Scientist: The target is a putative translation initiation factor from Entamoeba: MAESAELITNNDQLVEESTISGKGSFIVHFRIQQRNGRKCVTTITGIPERYDADLILKHFKRTFNCNGSLQKSKDGEVEFKLSGDQRKAASNFFLAEGILLPENIKIHGF

The starting nanobody, numbered sequentially along its chain, is: EVQLVESGGGVVQPGGSLRLSCVASRISSSIGAMAWYRQTPGNQRDWLATILTTFGPFYADSVKGRFTVSRDNAKNTVYLQMNSLRPEDTALYYCRDLRYNYWGQGTLVTVSS

The two are predicted to dock like this:
């Protein structure tokens, strides 16, 4: 069980995104990219800034037994990269813990 | 659209206790991830605690050991039990629905002798 105190909320800069509320105001995208052979990488983008990406990544690596990293785009948006096809496991975590709504999730195929 | 109403604030002496409630309405399922924050005039809102559906609760270092968050899903309510209150705990206290990103209007806690 994770005891990290700041798993979800230590980055509480509500002002930049805070006026957006309700379902459909943001979408978290779960994508898969084929590498060489049978290897693939899951990418996750669009996670709101109110969530602590580093703590989420740490949880995913431990729970899914996978490698992973964070990338930052030019506009500051965080991108998760996880080894393997973690789309279902990661999206289910967000749903089960009440972090995202189904309307906030888009799972892409190859 | 989710609506959040905090209650339970008031005036208490140092060392005292208060229990805050946050009731969620207009929700089609049980409450999800919820958090408590507080704010003093002229400052940003400070995170205090988060509770997920099965994981947590998680606390800021400043309140760990003194504050306890809990949930009652049948009532769509989260609670913040505040013990050993200090004057620096004086603030407006907010709950936040993390998946809908809604805030309540706040409940005032004043700790003074």
């Amino acid at each position: 069980m994770a005891e990290s105190a700041e798993l979800i909320t230590n980055n509480d800069q509500l002002v930049e995104e805070s006026t957006i509320s309700g379902k459909g105001s943001f979408i978290v995208h779960f994508r898969i990219q084929q590498r060489n052979g049978r290897k693939c990488v899951t990418t996750i983008t669009g996670i709101p800034e109110r969530y602590d990406a580093d703590l989420i990544l740490k949880h995913f690596k431990r729970t899914f037994n996978c490698n992973g990293s964070l990338q930052k785009s030019k506009d500051g948006e965080v991108e998760f990269k996880l080894s393997g096809d973690q789309r279902k496991a990661a999206s289910n975590f967000f749903l089960a813990e009440g972090i995202l709504l189904p309307e906030n999730i888009k799972i892409h195929g190859f | 659209e989710v609506q959040l109403v905090e209650s339970g604030g008031g005036v208490v002496q140092p060392g005292g206790s208060l229990r805050l409630s946050c009731v969620a309405s207009r929700i089609s399922s049980s409450i999800g991830a919820m958090a408590w924050y507080r704010q003093t005039p002229g400052n940003q809102r400070d995170w205090l605690a988060t509770i997920l559906t099965t994981f947590g609760p998680f606390y800021a270092d400043s309140v760990k050991g003194r504050f306890t968050v809990s949930r009652d899903n049948a009532k769509n309510t989260v609670y913040l039990q505040m013990n050993s209150l200090r004057p620096e705990d004086t603030a407006l206290y907010y709950c936040r629905d993390l998946r809908y990103n809604y805030w309540g209007q706040g409940t005032l806690v004043t700790v003074s002798s």

Colleague: All structures and binding changes here are computed predictions, not experimental observations.

Scientist: Binder Tyr100, in CDR3, rests against target Leu101. Is Y100F likely to hurt the interaction?

Colleague: No, predicted binding stays about the same, so the starting design remains the incumbent. Phenylalanine keeps the Leu101 contact, suggesting the hydroxyl adds little.

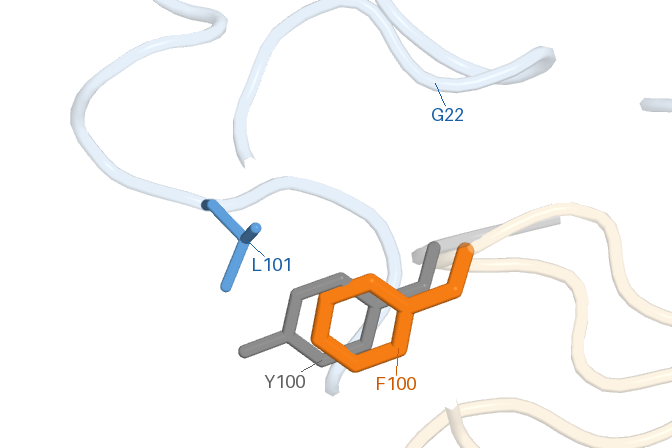
Y100F near target Gly22 and Leu101, with the old side chain gray, the new one orange and target residues blue. In every panel, a dashed line is a polar contact in that particular model; some don't hold up in repeat predictions, and the text doesn't count them.

Scientist: How does binding shift, if at all, when Y100W replaces that same ring against target Leu101?

Colleague: It shifts downward in the prediction. No reliable binding arrangement emerges, so blaming tryptophan's bulk is only a guess.

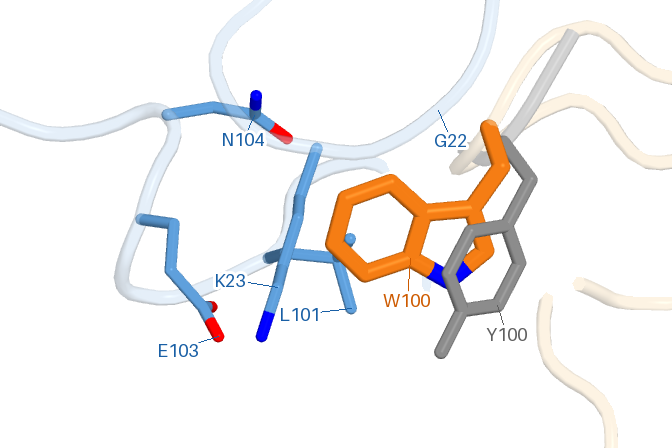
Y100W laid onto the earlier pose, near target Gly22, Lys23 and Leu101.

Scientist: Binder Asn101, also in CDR3, lies against target Arg50. Before I order N101D, does it hurt binding?

Colleague: No, it is predicted to help, and this design becomes the incumbent. The binder repositions, and its Asp101 forms a salt bridge with Arg50 and a backbone hydrogen bond to target Lys23. Pairing those charges probably outweighs losing the bridge between binder Arg96 and target Asp12.

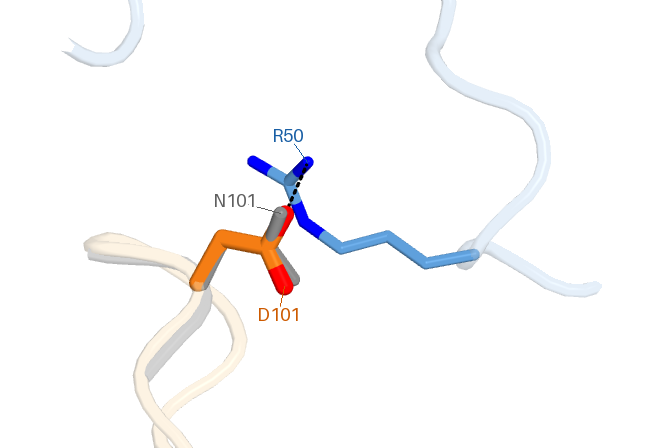
N101D beside target Arg50, with the old binder laid onto the new pose.

Scientist: Does D101Q, replacing that partner of target Arg50 and Lys23, strengthen or weaken the complex?

Colleague: It weakens the modelled complex greatly. Glutamine finds no lasting contact, the binder moves, and its Leu98 loses backbone hydrogen bonds to target Arg50 and Tyr51. Being both neutral and longer may make glutamine a poor fit.

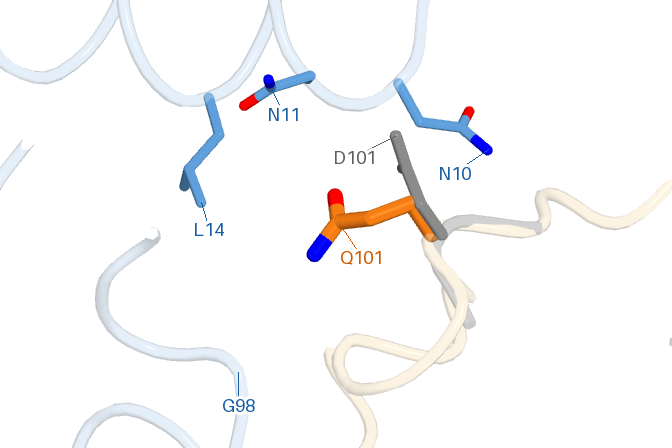
D101Q near target Asn10, Asn11 and Leu14, with the old binder laid onto the new pose.

Scientist: Binder Thr53, in CDR2, packs and hydrogen-bonds with target Glu97. Does T53R bring stronger binding than the incumbent's?

Colleague: Yes, stronger binding is predicted, and the mutation carries forward. In an adjusted pose, arginine stays against Glu97 and hydrogen-bonds to the backbone of target Ala96. Its reach may be the advantage, since no salt bridge appears.

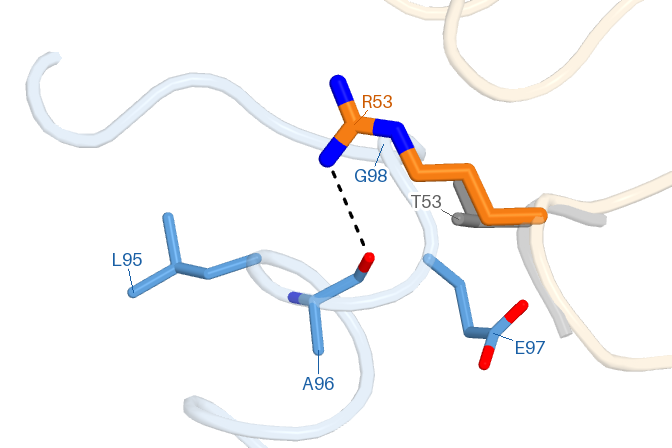
T53R beside target Ala96 and Glu97.

Scientist: Binder Gly32, in CDR1, only grazes target Glu97 and Gly98. Is G32N likely to hurt?

Colleague: Yes, the predicted loss is large. Asparagine adds almost no contact, while neighbouring binder Ala33 loses its backbone hydrogen bond to Gly98 and its packing against target Ile99. The loop may need glycine's small size or backbone freedom.

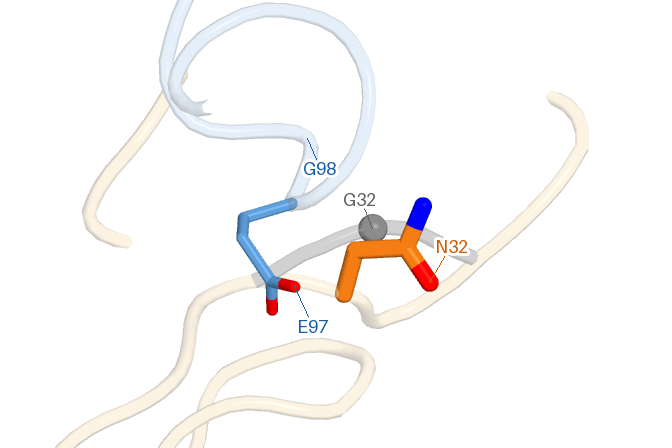
G32N beside target Glu97 and Gly98.

Scientist: Binder Asp101 pairs with target Arg50, and both it and binder Tyr102 contact target Lys23. How does binding shift with D101E/Y102F?

Colleague: Sharply downward, by prediction. Glutamate keeps the salt bridge and meets target Phe26, but the pose changes, both Lys23 contacts go, and binder Leu98 loses its bond to target Tyr51. The salt bridge alone seems insufficient, though neither mutation can be singled out.

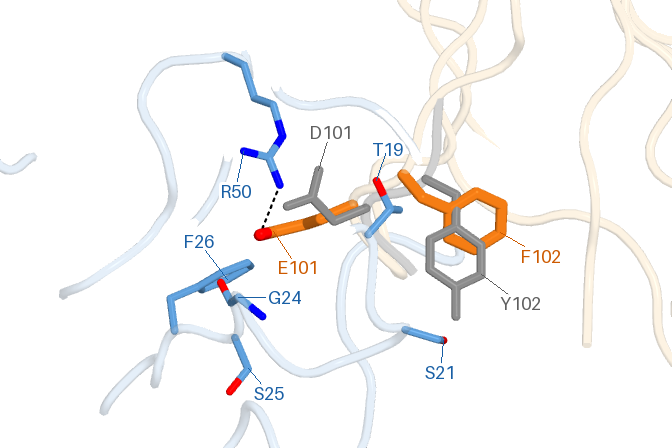
D101E/Y102F near target Phe26 and Arg50, with the old binder laid onto the new pose.

Scientist: Binder Ser28, in CDR1, makes no consistent contact with the target. Before I order S28T, does it hurt?

Colleague: No, it is predicted to be essentially neutral. Threonine doesn't engage the target either, and the incumbent stays.

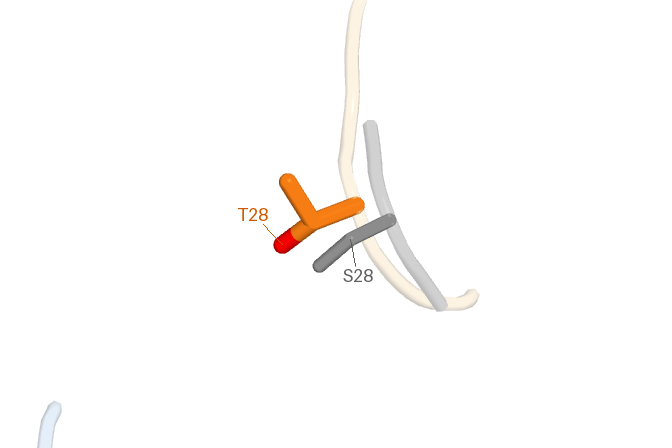
S28T, with no target residue close enough to draw.

Scientist: Back to binder Gly32, which brushes target Glu97 and Gly98. Does G32Y strengthen or weaken the complex?

Colleague: It weakens it severely in the model. Tyrosine packs against Gly98, but the binder shifts and its Ala33 again loses both the backbone bond and the Ile99 contact. Two different side chains causing the same loss suggests glycine permits that close approach.

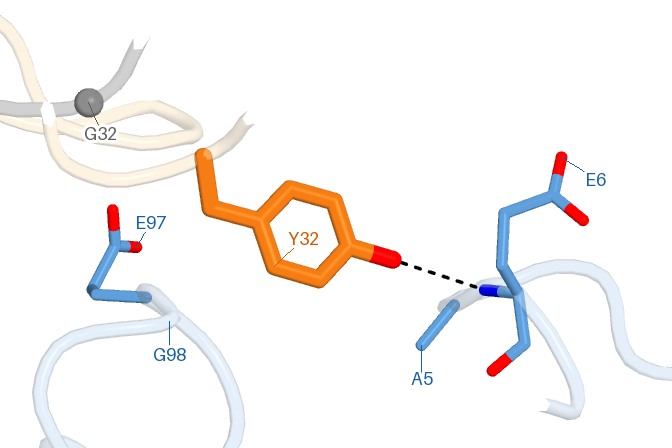
G32Y near target Glu97 and Gly98.

Scientist: Binder Arg96, in CDR3, sits against target Arg50, positive beside positive. Does R96D bind more strongly than the incumbent?

Colleague: No, predicted binding is much weaker. Aspartate hardly reaches Arg50, and in the shifted pose binder Asp101 stops packing against it too. Arg96 may support the loop's shape despite the repulsion.

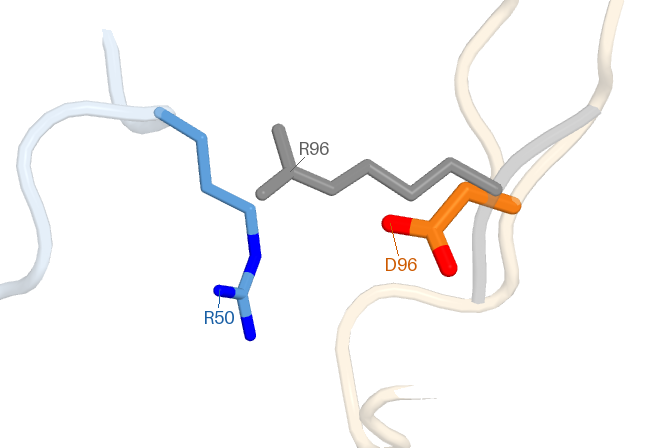
R96D near target Arg50.

Scientist: Binder Ala33, in CDR1, makes backbone hydrogen bonds with target Glu97 and Gly98 and touches target Ile99. Is A33P likely to hurt?

Colleague: Yes, a large drop is predicted. Proline packs against target Tyr51, Gly98 and Ile99, but both hydrogen bonds vanish, as does binder Arg53's bond to target Ala96. Proline has no backbone NH to donate and restricts the loop, which probably explains it.

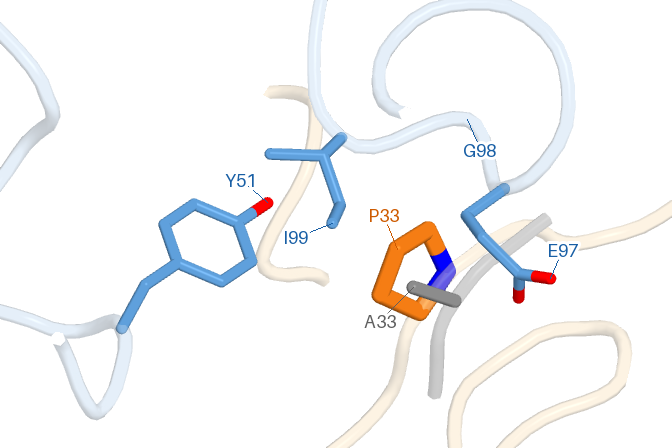
A33P among target Tyr51, Glu97, Gly98 and Ile99.

Scientist: Binder Thr54, in CDR2, hydrogen-bonds to target Glu97 through side chain and backbone. How does binding shift with T54S?

Colleague: It doesn't appreciably shift in the prediction, and threonine stays. Serine keeps both bonds, although binder Phe55 loses its own to Glu97. Threonine's methyl group seems dispensable.

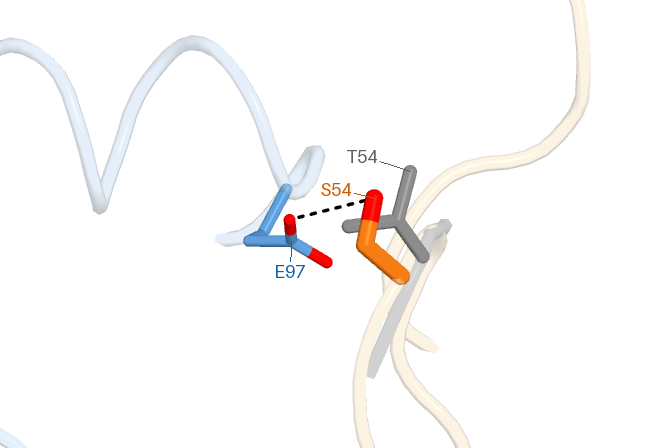
T54S beside target Glu97.

Scientist: Binder Phe55, in CDR2, nestles against target His59, Phe93 and Glu97. Before I order F55Y, does it hurt?

Colleague: No, it is expected to be about neutral, leaving the incumbent in place. Tyrosine keeps the same contacts, so the shared ring probably does the work.

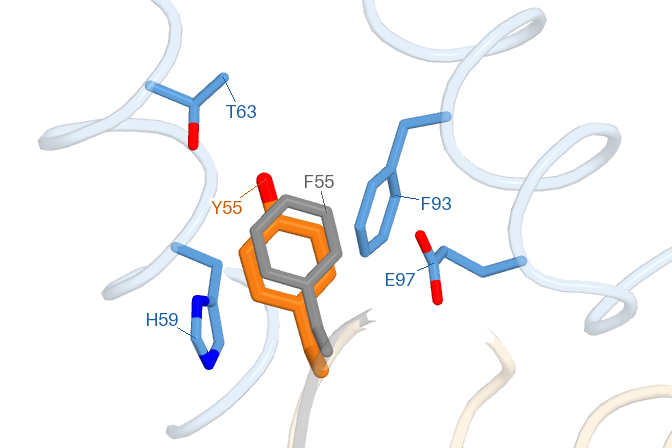
F55Y against target His59, Phe93 and Glu97.

Scientist: Binder Arg53 bonds to target Ala96 and Glu97, while binder Arg96 lies against target Arg50. Does R53Y/R96W strengthen or weaken the complex?

Colleague: It weakens the predicted complex considerably. Tyrosine keeps contact with Glu97 but lacks the Ala96 bond, and tryptophan rests on Arg50. The binder moves, and its Leu98 loses a backbone bond to Arg50. Either mutation, or both, could be responsible.

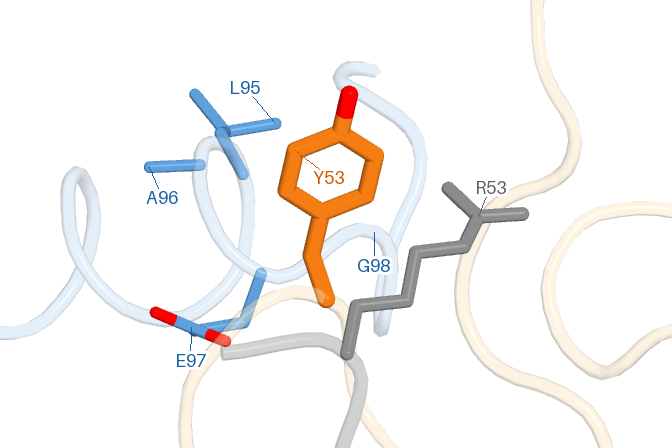
R53Y, one of the paired mutations, beside target Ala96 and Glu97.

Scientist: Binder Arg99, in CDR3, lies along the target loop from Gly98 to Leu101. Does R99W bind more strongly than the incumbent?

Colleague: No, far weaker binding is predicted, with no dependable pose to interpret. Perhaps a rigid, bulky ring cannot follow that loop as flexible arginine does.

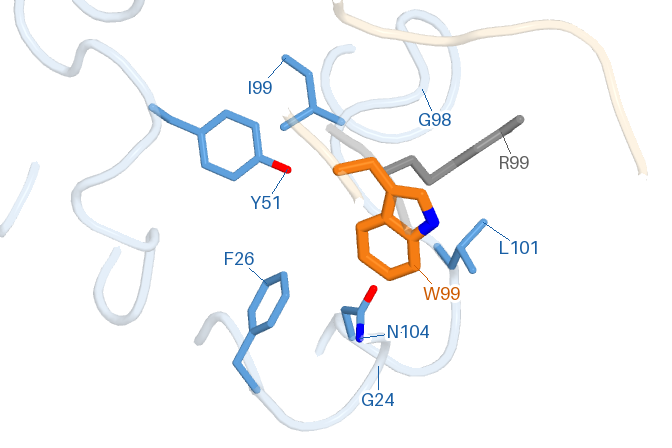
R99W near target Tyr51, Gly98, Ile99 and Leu101.

Scientist: In the current incumbent, binder Tyr100 touches target Ile20 as well as Leu101. Is Y100W likely to hurt in this setting?

Colleague: Yes, predicted binding falls again. Tryptophan keeps Leu101 but loses Ile20. With phenylalanine tolerated earlier, the site seems to prefer a single ring.

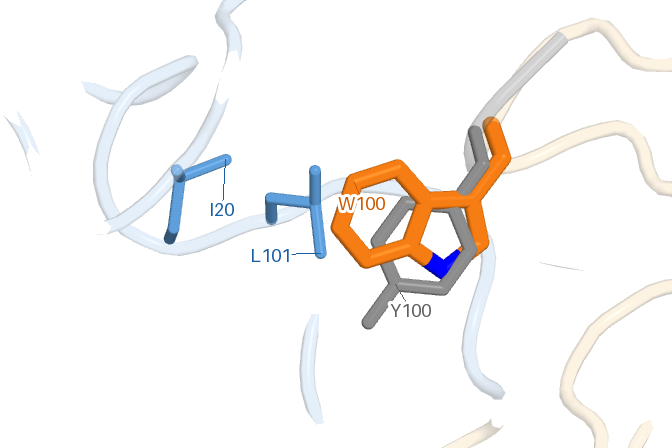
Y100W near target Ile20 and Leu101.

Scientist: In CDR2, binder Leu52 touches target Glu97 and Ile99, while binder Phe58 now has no stable contact. How does binding shift with L52Y/F58N?

Colleague: It shifts upward in the prediction, making this the incumbent. Tyrosine packs against target Ile56 and Ile99, asparagine against target Leu55, and both hydrogen-bond to target Asp52. As the pose adjusts, binder Thr54 gains a bond to target His59. Supplying donors to Asp52 beside hydrophobic packing plausibly helps, but the credit belongs to the pair.

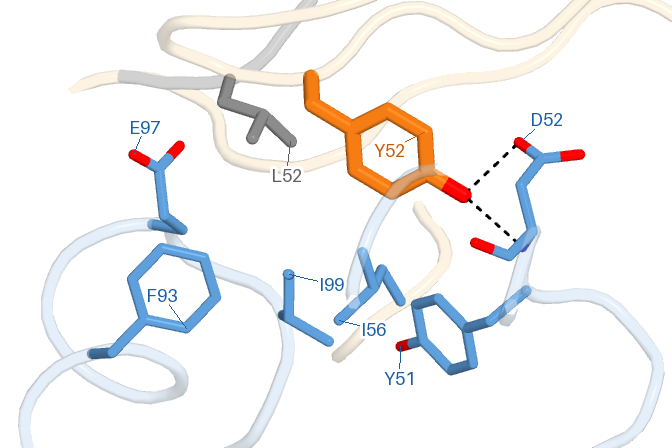
L52Y, one of the paired mutations, among target Asp52, Ile56 and Ile99.

Scientist: Binder Phe55 now sits among target Leu55, Ile56, His59, Glu97 and Ile99. Before I order F55D, does it hurt?

Colleague: Yes, predicted binding suffers greatly. Aspartate keeps only a hydrogen bond to His59, the binder shifts, and its Tyr52 loses contacts with target Asp52 and Ile56. A small, charged group probably cannot replace a ring on this largely hydrophobic patch.

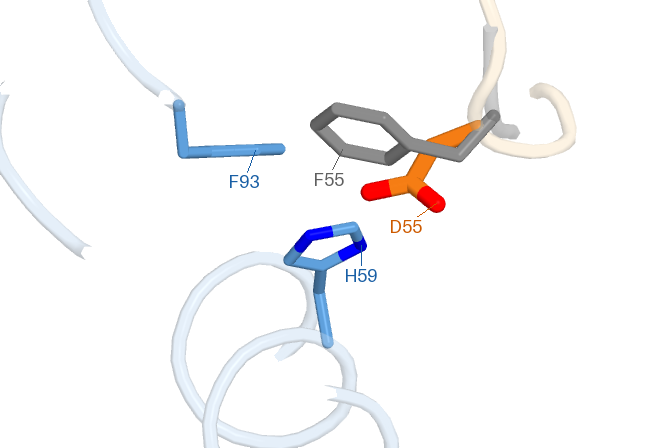
F55D near target His59 and Phe93, with the old binder laid onto the new pose.

Scientist: Which design is best overall?

Colleague: The one carrying L52Y/T53R/F58N/N101D, predicted to bind far better than the start, with a confidently modelled interface: EVQLVESGGGVVQPGGSLRLSCVASRISSSIGAMAWYRQTPGNQRDWLATIYRTFGPNYADSVKGRFTVSRDNAKNTVYLQMNSLRPEDTALYYCRDLRYDYWGQGTLVTVSS

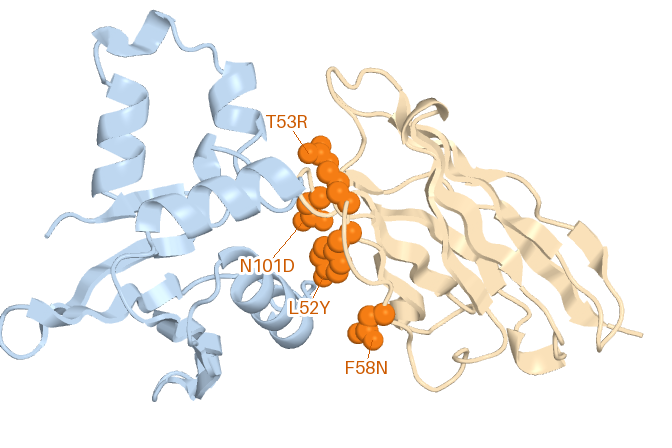
The final complex, with the target pale blue, the binder pale orange and side chains that differ from the start as orange spheres.

Scientist: What does this target want from a binder?

Colleague: In CDR2, the predictions favor an aromatic ring at binder position 55, a small hydroxyl side chain at 54 for target Glu97, and arginine at 53 reaching target Ala96. They also favor binder Tyr52 and Asn58 together, hydrogen-bonding to target Asp52 and covering the nearby hydrophobic helix face.

In CDR3, they favor a short acidic side chain at binder position 101 for target Arg50, arginines at 96 and 99, and tyrosine or phenylalanine at 100 against target Leu101. Backbone hydrogen bonds also appear to carry the interface, from binder Ala33 to target Gly98 and from binder Leu98 to target Arg50 and Tyr51.

In the binder, the predictions argue against enlarging Gly32, proline at 33, aspartate at 55 or 96, tryptophan at 99 or 100, and glutamine at 101. They favor adding contacts that leave those backbone bonds intact.